# Reshaping a nanobody interface against a bacterial YbjN domain protein

The starting design was a 112-residue nanobody that sat along a strand of its target, a bacterial YbjN domain-containing protein, using framework residues as well as CDRs. The structures are models, and every effect on binding described here comes from a computed interface score rather than an experiment.

Target: MMMNFLEFVSQKAQACGWSISEVVSESMVSLNFSVEGRAEKVYVRPCGKTADDNTVIEFKSSGLVVPDDETLAHDLGFALLRRNGDMLMGHWGIEEVGGAQYFTIFVTQIANTMDMDEFKGAVNAILGERSRFNKVLQSATIGF

Starting nanobody: EVQLVESGGGLVQAGGSLRLSCVASGIVSSLDHMAWYRQPPGNERDWVATIMKKSTYYADSVKGRFTVSRDNAKNTLYLQMNSLEPEDTATYYCWDYKRKIWGQGTLVTVSS

Structure prediction before any mutation:
């Protein structure tokens, strides 16, 4: 692929009818969405290569701050790990951002073969999981 | 500890120009990865421009009218704003991606 990351992601986003919301760097952009009245942000960046020299693109969105309460943090962490086993696309992990830890939903895809539908699918998987998780939190005081 | 201080804001008529400055104080080796944001009255902060070591990027709404630049000898980031429109009215902030710090902001008001 002769196209650099910013050209690639801009073309894919435009094909989906989306605008780049911020160019964070030559290797990271954000896309902003309004989902059920909430602003949701999806970051997109290259995150490595496969053994066959294919670039891997990471899509991610930070969700819940990891609680200071150790018992709650462990219970949430285990529940999200169980959820990962049921997901069709993506996975929860923990990411440190600005000195705080966040439960973050990630999707990775190979850039070389990614078409518009796969790009859209990765973003929609993140937005759908964020919406699902927020509804679970709203329906329970501390339960999952 | 590094601090960022913006200046150069003020009242200007539509079609006019302003140059904003963002001066970094403290122990600073470089301003390699910086941004300008703006916050219109009653709204969220919006990205305006990003400057890196060898490249610049602009939001579509300001492309062709605004230019970001840097003078590392003075530890200063600039935003040259031309052909100003009332919609450019906002408090302008500089952002340091590496150090995760904001400036205090400088108000730009564009009158019709």
């Amino acid at each position: 692929m002769m196209m650099n990351f910013l050209e690639f992601v801009s073309q894919k986003a435009q094909a989906c009818g989306w605008s780049i919301s911020e160019v964070v760097s030559e290797s990271m952009v954000s896309l902003n969405f309004s989902v059920e009245g909430r602003a949701e942000k999806v970051y997109v960046r290259p995150c490595g290569k496969t053994a066959d020299d294919n670039t891997v693109i990471e899509f991610k969105s930070s969700g819940l701050v990891v609680p200071d309460d150790e018992t709650l943090a462990h219970d949430l962490g285990f529940a999200l790990l169980r959820r990962n086993g049921d997901m069709l696309m993506g996975h929860w992990g923990i990411e440190e951002v600005g000195g705080a830890q966040y439960f973050t939903i990630f999707v990775t895809q190979i850039a070389n073969t990614m078409d518009m539908d796969e790009f859209k699918g990765a973003v929609n998987a993140i937005l759908g999981e964020r919406s699902r998780f927020n509804k679970v939190l709203q329906s329970a005081t501390i339960g999952f | 500890e590094v601090q960022l201080v913006e200046s150069g804001g003020g009242l200007v008529q539509a079609g006019g120009s302003l140059r904003l400055s963002c001066v970094a104080s403290g122990i600073v080796s470089s301003l390699d990865h910086m941004a300008w944001y703006r916050q219109p009255p009653g709204n969220e902060r919006d990205w305006v421009a990003t400057i890196m070591k060898k490249s610049t990027y602009y939001a579509d709404s300001v492309k062709g009218r605004f230019t970001v630049s840097r003078d590392n000898a003075k530890n200063t980031l600039y935003l040259q704003m031309n052909s100003l429109e009332p919609e450019d009215t906002a408090t302008y902030y500089c952002w340091d991606y590496k150090r995760k710090i904001w400036g205090q902001g400088t108000l730009v008001t564009v009158s019709s």

Numbering is sequential along each chain, without antibody conventions. The target strand ran from S21 to S25, with E26 in the following loop and L6 on a nearby helix.

On the binder, H33 in CDR1 and T50 in CDR2 hydrogen-bonded to the strand's backbone. Framework Y37 and CDR3's Y97 hydrogen-bonded to target E22, while framework W47 rested on E22 and V23. M52, S55 and Y57 in CDR2 gathered around target E26.

Each round altered the template, meaning the best design so far. Changed residues are always the binder's, and their contacts are the target's.

## The strand edge and the E26 loop

Round 1 was H33V/M52N/S55K. H33 had hydrogen-bonded to the V24 backbone and S55 to E26, while M52 lay against S25 and E26. The variant was inferior by the score and had no reliable pose. Valine cannot hydrogen-bond through its side chain and asparagine offers less nonpolar surface than methionine, so either could have contributed.

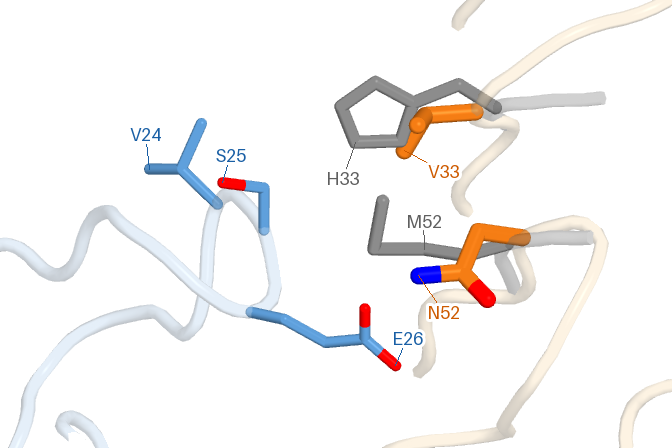
H33V and M52N near target V24, S25 and E26, with old side chains gray, new ones orange and target residues blue. Each close-up shows one of several predicted models, with close polar atoms joined by dashes; the discussion ignores those that don't recur across predictions.

Round 2, T50S/S55A/Y97R, replaced three hydrogen-bonding residues: T50 reached the V23 backbone, S55 reached E26, and Y97 reached E22 while also touching V24. The calculation disfavored it, and its placement was uncertain. Arginine might pair with a glutamate, but it may have been a poor substitute for a flat ring against valine.

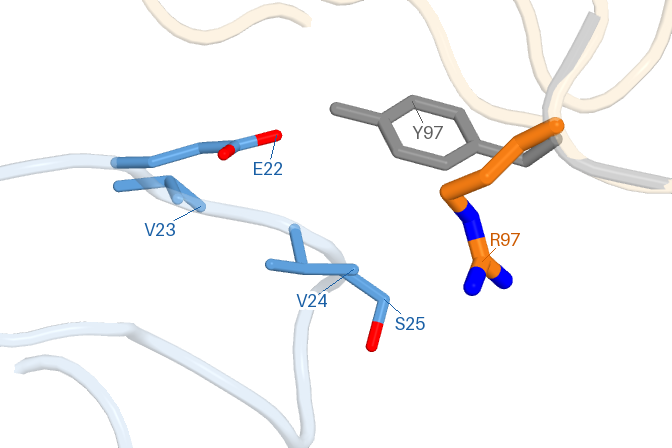
Y97R beside target E22, V23, V24 and S25.

In round 3, T50A/S55R/Y97R altered the same links to V23, E26, E22 and V24. This too was inferior by the score, with no dependable docking. Adding two positive charges near the glutamates was evidently not enough in this combination.

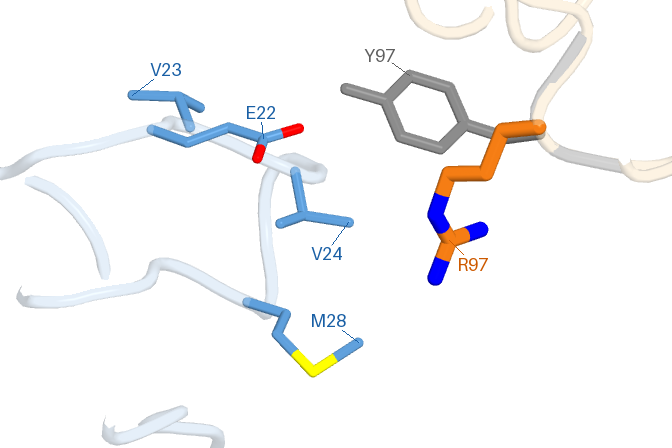
Y97R with target E22, V23, V24 and M28.

Round 4 brought M52A/Y57F/Y97G. M52 had covered S25 and E26, Y57 had lain on L6, V23 and E26, and Y97 had met E22 and V24. The calculation disfavored the variant and could not place it with confidence. Stripping two large side chains probably cost more packing than the conservative Y57F did.

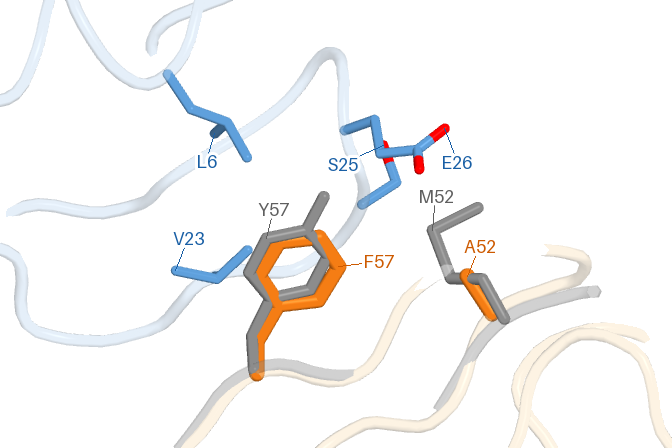
Y57F and M52A near target L6, V23, S25 and E26.

T50K/M52K/Y97L, in round 5, changed the partners of the V23 backbone, the S25/E26 pair, and E22 and V24, respectively. By the score it was inferior, and no clear pose emerged. Lysines are costly to bury unless their charges find partners, which may have been the difficulty.

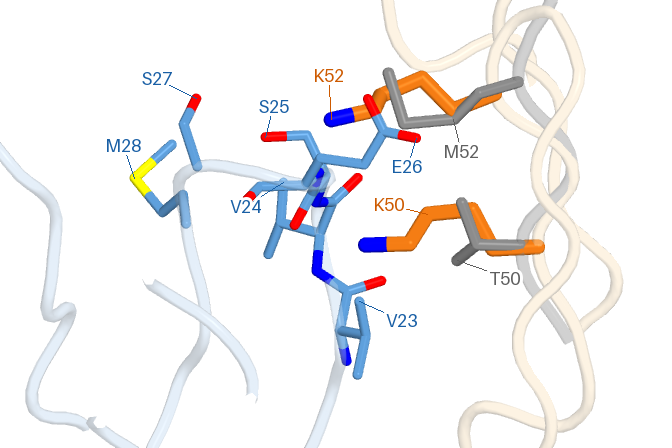
M52K and T50K alongside target V23 through M28.

Round 6 tried H33D/T50V/M52K, affecting both hydrogen bonds to the V23/V24 backbone and the packing on S25 and E26. It was disfavored by the calculation, again without a trustworthy pose. Aspartate could have been repelled by this acidic stretch, and valine lacked threonine's hydroxyl. The starting design remained the template.

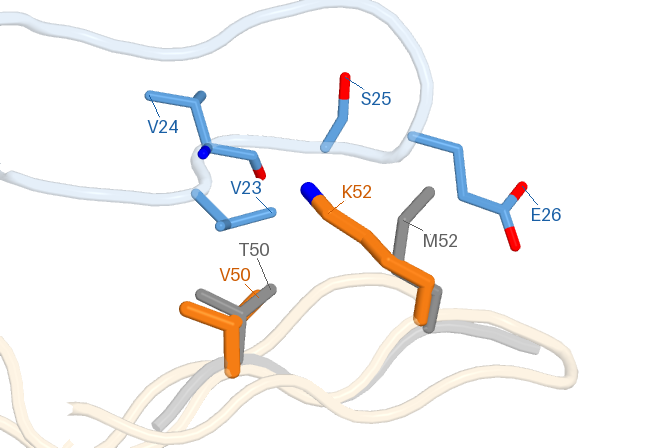
M52K and T50V by target V23, V24, S25 and E26.

## Position 33 and the CDR2 turn

Round 7 was H33F/K54E/S55T. H33 and S55 had hydrogen-bonded to the V24 backbone and E26, respectively, while K54 had no consistent contact. The variant was far superior by the score and became the template.

The pose shifted. F33 nestled against L6, V23, S25 and E26, T55 just grazed E7, and E54 had no lasting partner. Binder Y37 gained packing on E22, and W47 on S21. T50 traded its backbone hydrogen bond for packing on V23, and M52 left S25 and now lay on L6. Y97 gave up its bond to E22, instead bonding to the V23 backbone and covering V23 through S25.

A seating that better covered the nonpolar L6/V23 patch plausibly explained the gain, though none of the three changes could be credited alone.

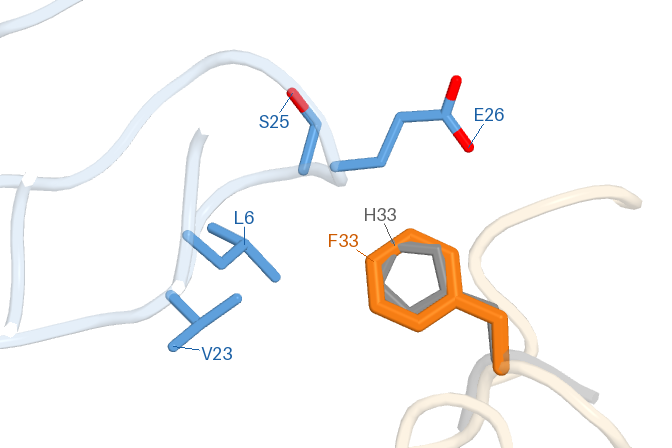
H33F against target L6, V23, S25 and E26, with the old binder laid onto the new pose.

## The surface around L6 and V23

In round 8, F33V/T50I/Y57Q replaced three residues that touched V23. F33 and Y57 also shared L6, and F33 extended to S25 and E26. The calculation strongly disfavored the result. The nanobody docked elsewhere, with V33 on D69, I50 on L64, and Q57 against L64 and V65, hydrogen-bonding to the V65 backbone. Losing two rings probably left too little to hold it at the original patch.

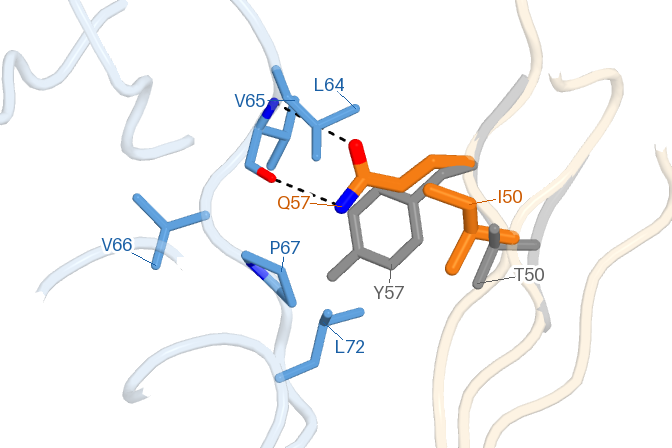
Y57Q and T50I near target L64, V65, V66, P67 and L72, with the old binder laid onto the new pose.

Round 9, F33W/T50I/Y57R, revisited that trio over L6, V23, S25 and E26. It was far inferior by the score, and its binding mode was unresolved. Larger side chains at 33 and 50 may have crowded V23, while arginine put a charge beside nonpolar residues.

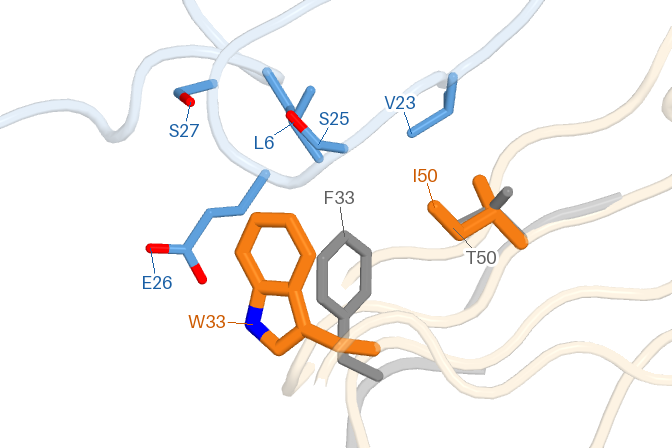
F33W and T50I with target L6, V23, S25, E26 and S27.

Round 10 made the aromatic swaps F33W/Y57F/Y97F. F33 had spanned L6, V23, S25 and E26, Y57 had covered L6 and V23, and Y97 had lain along V23 through S25 with its backbone bond. The variant was heavily disfavored by the calculation and lacked a convincing pose. Rings alone did not suffice, perhaps because tryptophan was too bulky or the tyrosine hydroxyls mattered.

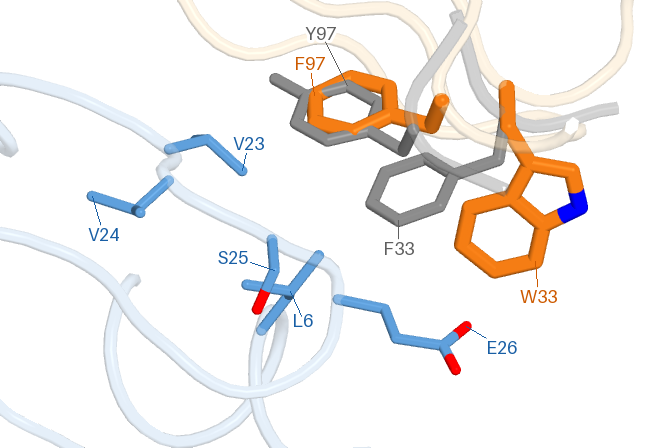
F33W and Y97F beside target L6 and V23 through E26.

Round 11 was confined to CDR2 with T50V/M52I/T55Y. T50 had rested on V23 and M52 on L6, while T55 only brushed E7. The score rated it far inferior, with no settled placement. Branched isoleucine may not have matched methionine's flexible reach, or tyrosine may have been too large for the turn.

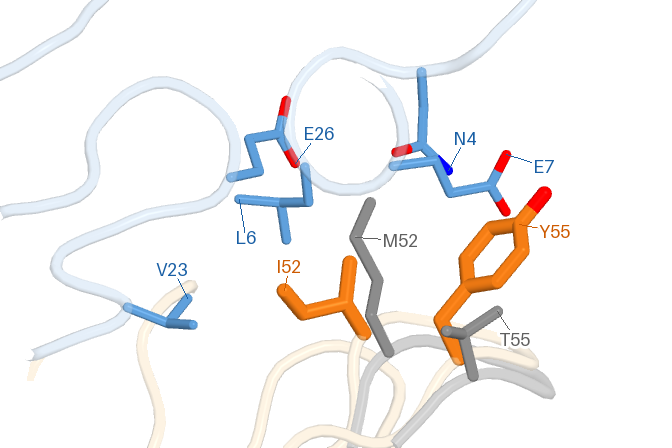
M52I and T55Y near target N4, L6, E7, V23 and E26.

## CDR3 and its neighbors along the strand

For round 12, F33L/T50R/Y97L replaced the ring over L6, V23, S25 and E26, the threonine on V23, and the tyrosine bonded to the V23 backbone. The calculation disfavored it by a wide margin, leaving the pose in doubt. Leucines kept nonpolar character but lacked flat faces, and arginine probably fitted poorly in threonine's space.

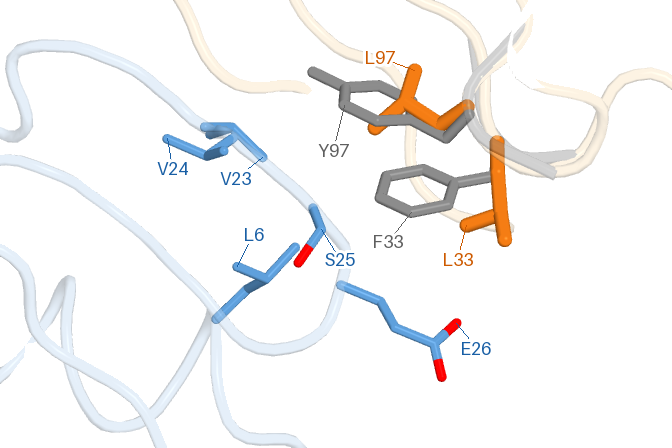
F33L and Y97L with target L6 and V23 through E26.

Round 13 introduced T50W/Y57T/Y97S. All three old residues had touched V23, with Y57 also on L6 and Y97 on V24 and S25. This variant was far inferior by the score and could not be placed reliably. The small hydroxyl-bearing residues probably lacked the tyrosines' reach, and a new ring at 50 did not compensate.

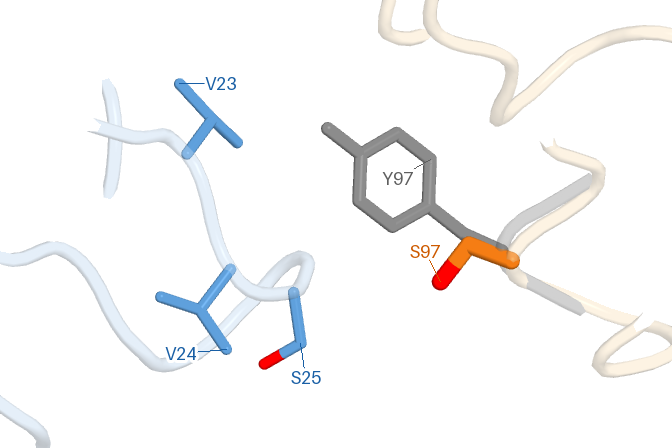
Y97S next to target V23, V24 and S25.

In round 14, T55V/Y57K/Y97R changed the faint E7 contact and the tyrosines covering L6 and V23 through S25. It was strongly disfavored by the calculation, which found no credible pose. Flexible, charged side chains were likely poor covers for leucine and valines, despite the nearby glutamates. The round 7 design stayed the template.

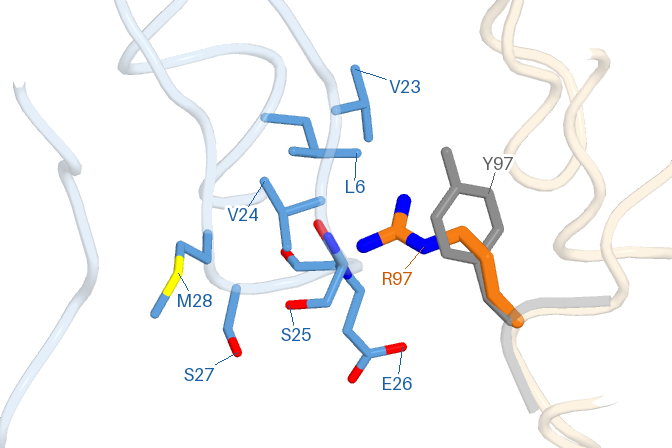
Y97R near target L6 and V23 through M28.

## CDR1 and the interface rim

Round 15 was S29D/F33H/K53G. Neither S29 nor K53 had a persistent contact, while F33 lay against L6, V23, S25 and E26. The variant was superior by the score and became the template.

The restored H33 hydrogen-bonded to E26, instead of the V24 backbone it had used at the start. Histidine plausibly suited this spot by combining a compact ring with a hydrogen-bond donor. D29 and G53 made no regular contacts, so any contribution from them, perhaps through loop shape or charge, went unexplained by the interface.

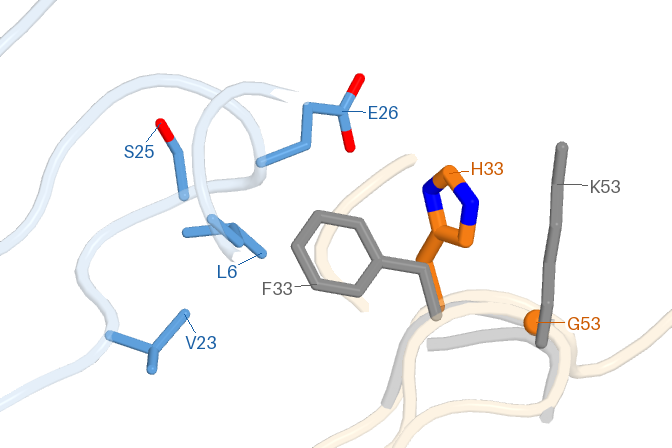
F33H and K53G with target L6, V23, S25 and E26.

## The complex as a whole

The round 15 design was the best overall, far superior to the start by the score, with a moderately confident predicted interface.

Final nanobody: EVQLVESGGGLVQAGGSLRLSCVASGIVDSLDHMAWYRQPPGNERDWVATIMGETTYYADSVKGRFTVSRDNAKNTLYLQMNSLEPEDTATYYCWDYKRKIWGQGTLVTVSS

Its net changes were S29D/K53G/K54E/S55T. Since histidine had returned to position 33, phenylalanine was not required for the predicted gain. The lasting differences lay at the periphery and presumably influenced how the core sat.

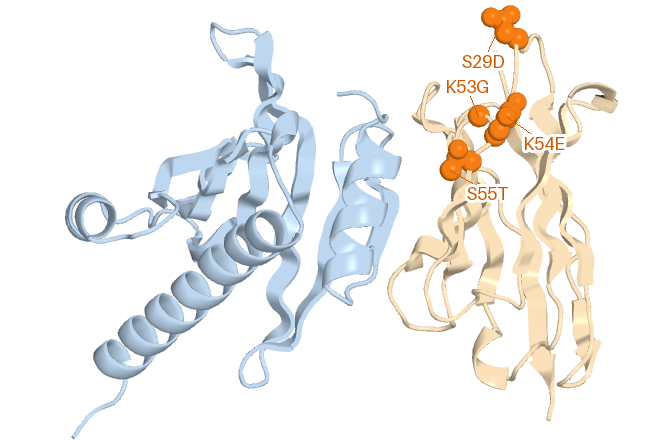
The final complex, with the target pale blue, the binder pale orange and side chains that differ from the start as orange spheres.

## What this target wants

The predictions favored a snug cover over target L6 and V23. Binder Y57 lay on both, compact T50 on V23, and flexible M52 on L6 and E26. Y97 supplied a ring along V23 through S25 and a hydrogen bond to the V23 backbone. Position 33 did best with a single ring, histidine reaching E26 in the top design.

The framework carried the rest and was never varied. Y37 hydrogen-bonded to and rested on target E22, W47 spanned S21 through V23, and D60 hydrogen-bonded to S19.

The calculations argued against combinations that replaced either tyrosine at 57 or 97, disturbed T50 or M52, or brought lysine or arginine into the interface to meet the glutamates. Because changes always came in threes, these are patterns rather than verdicts on single residues. The predictions favored keeping that core and adjusting the loops around it.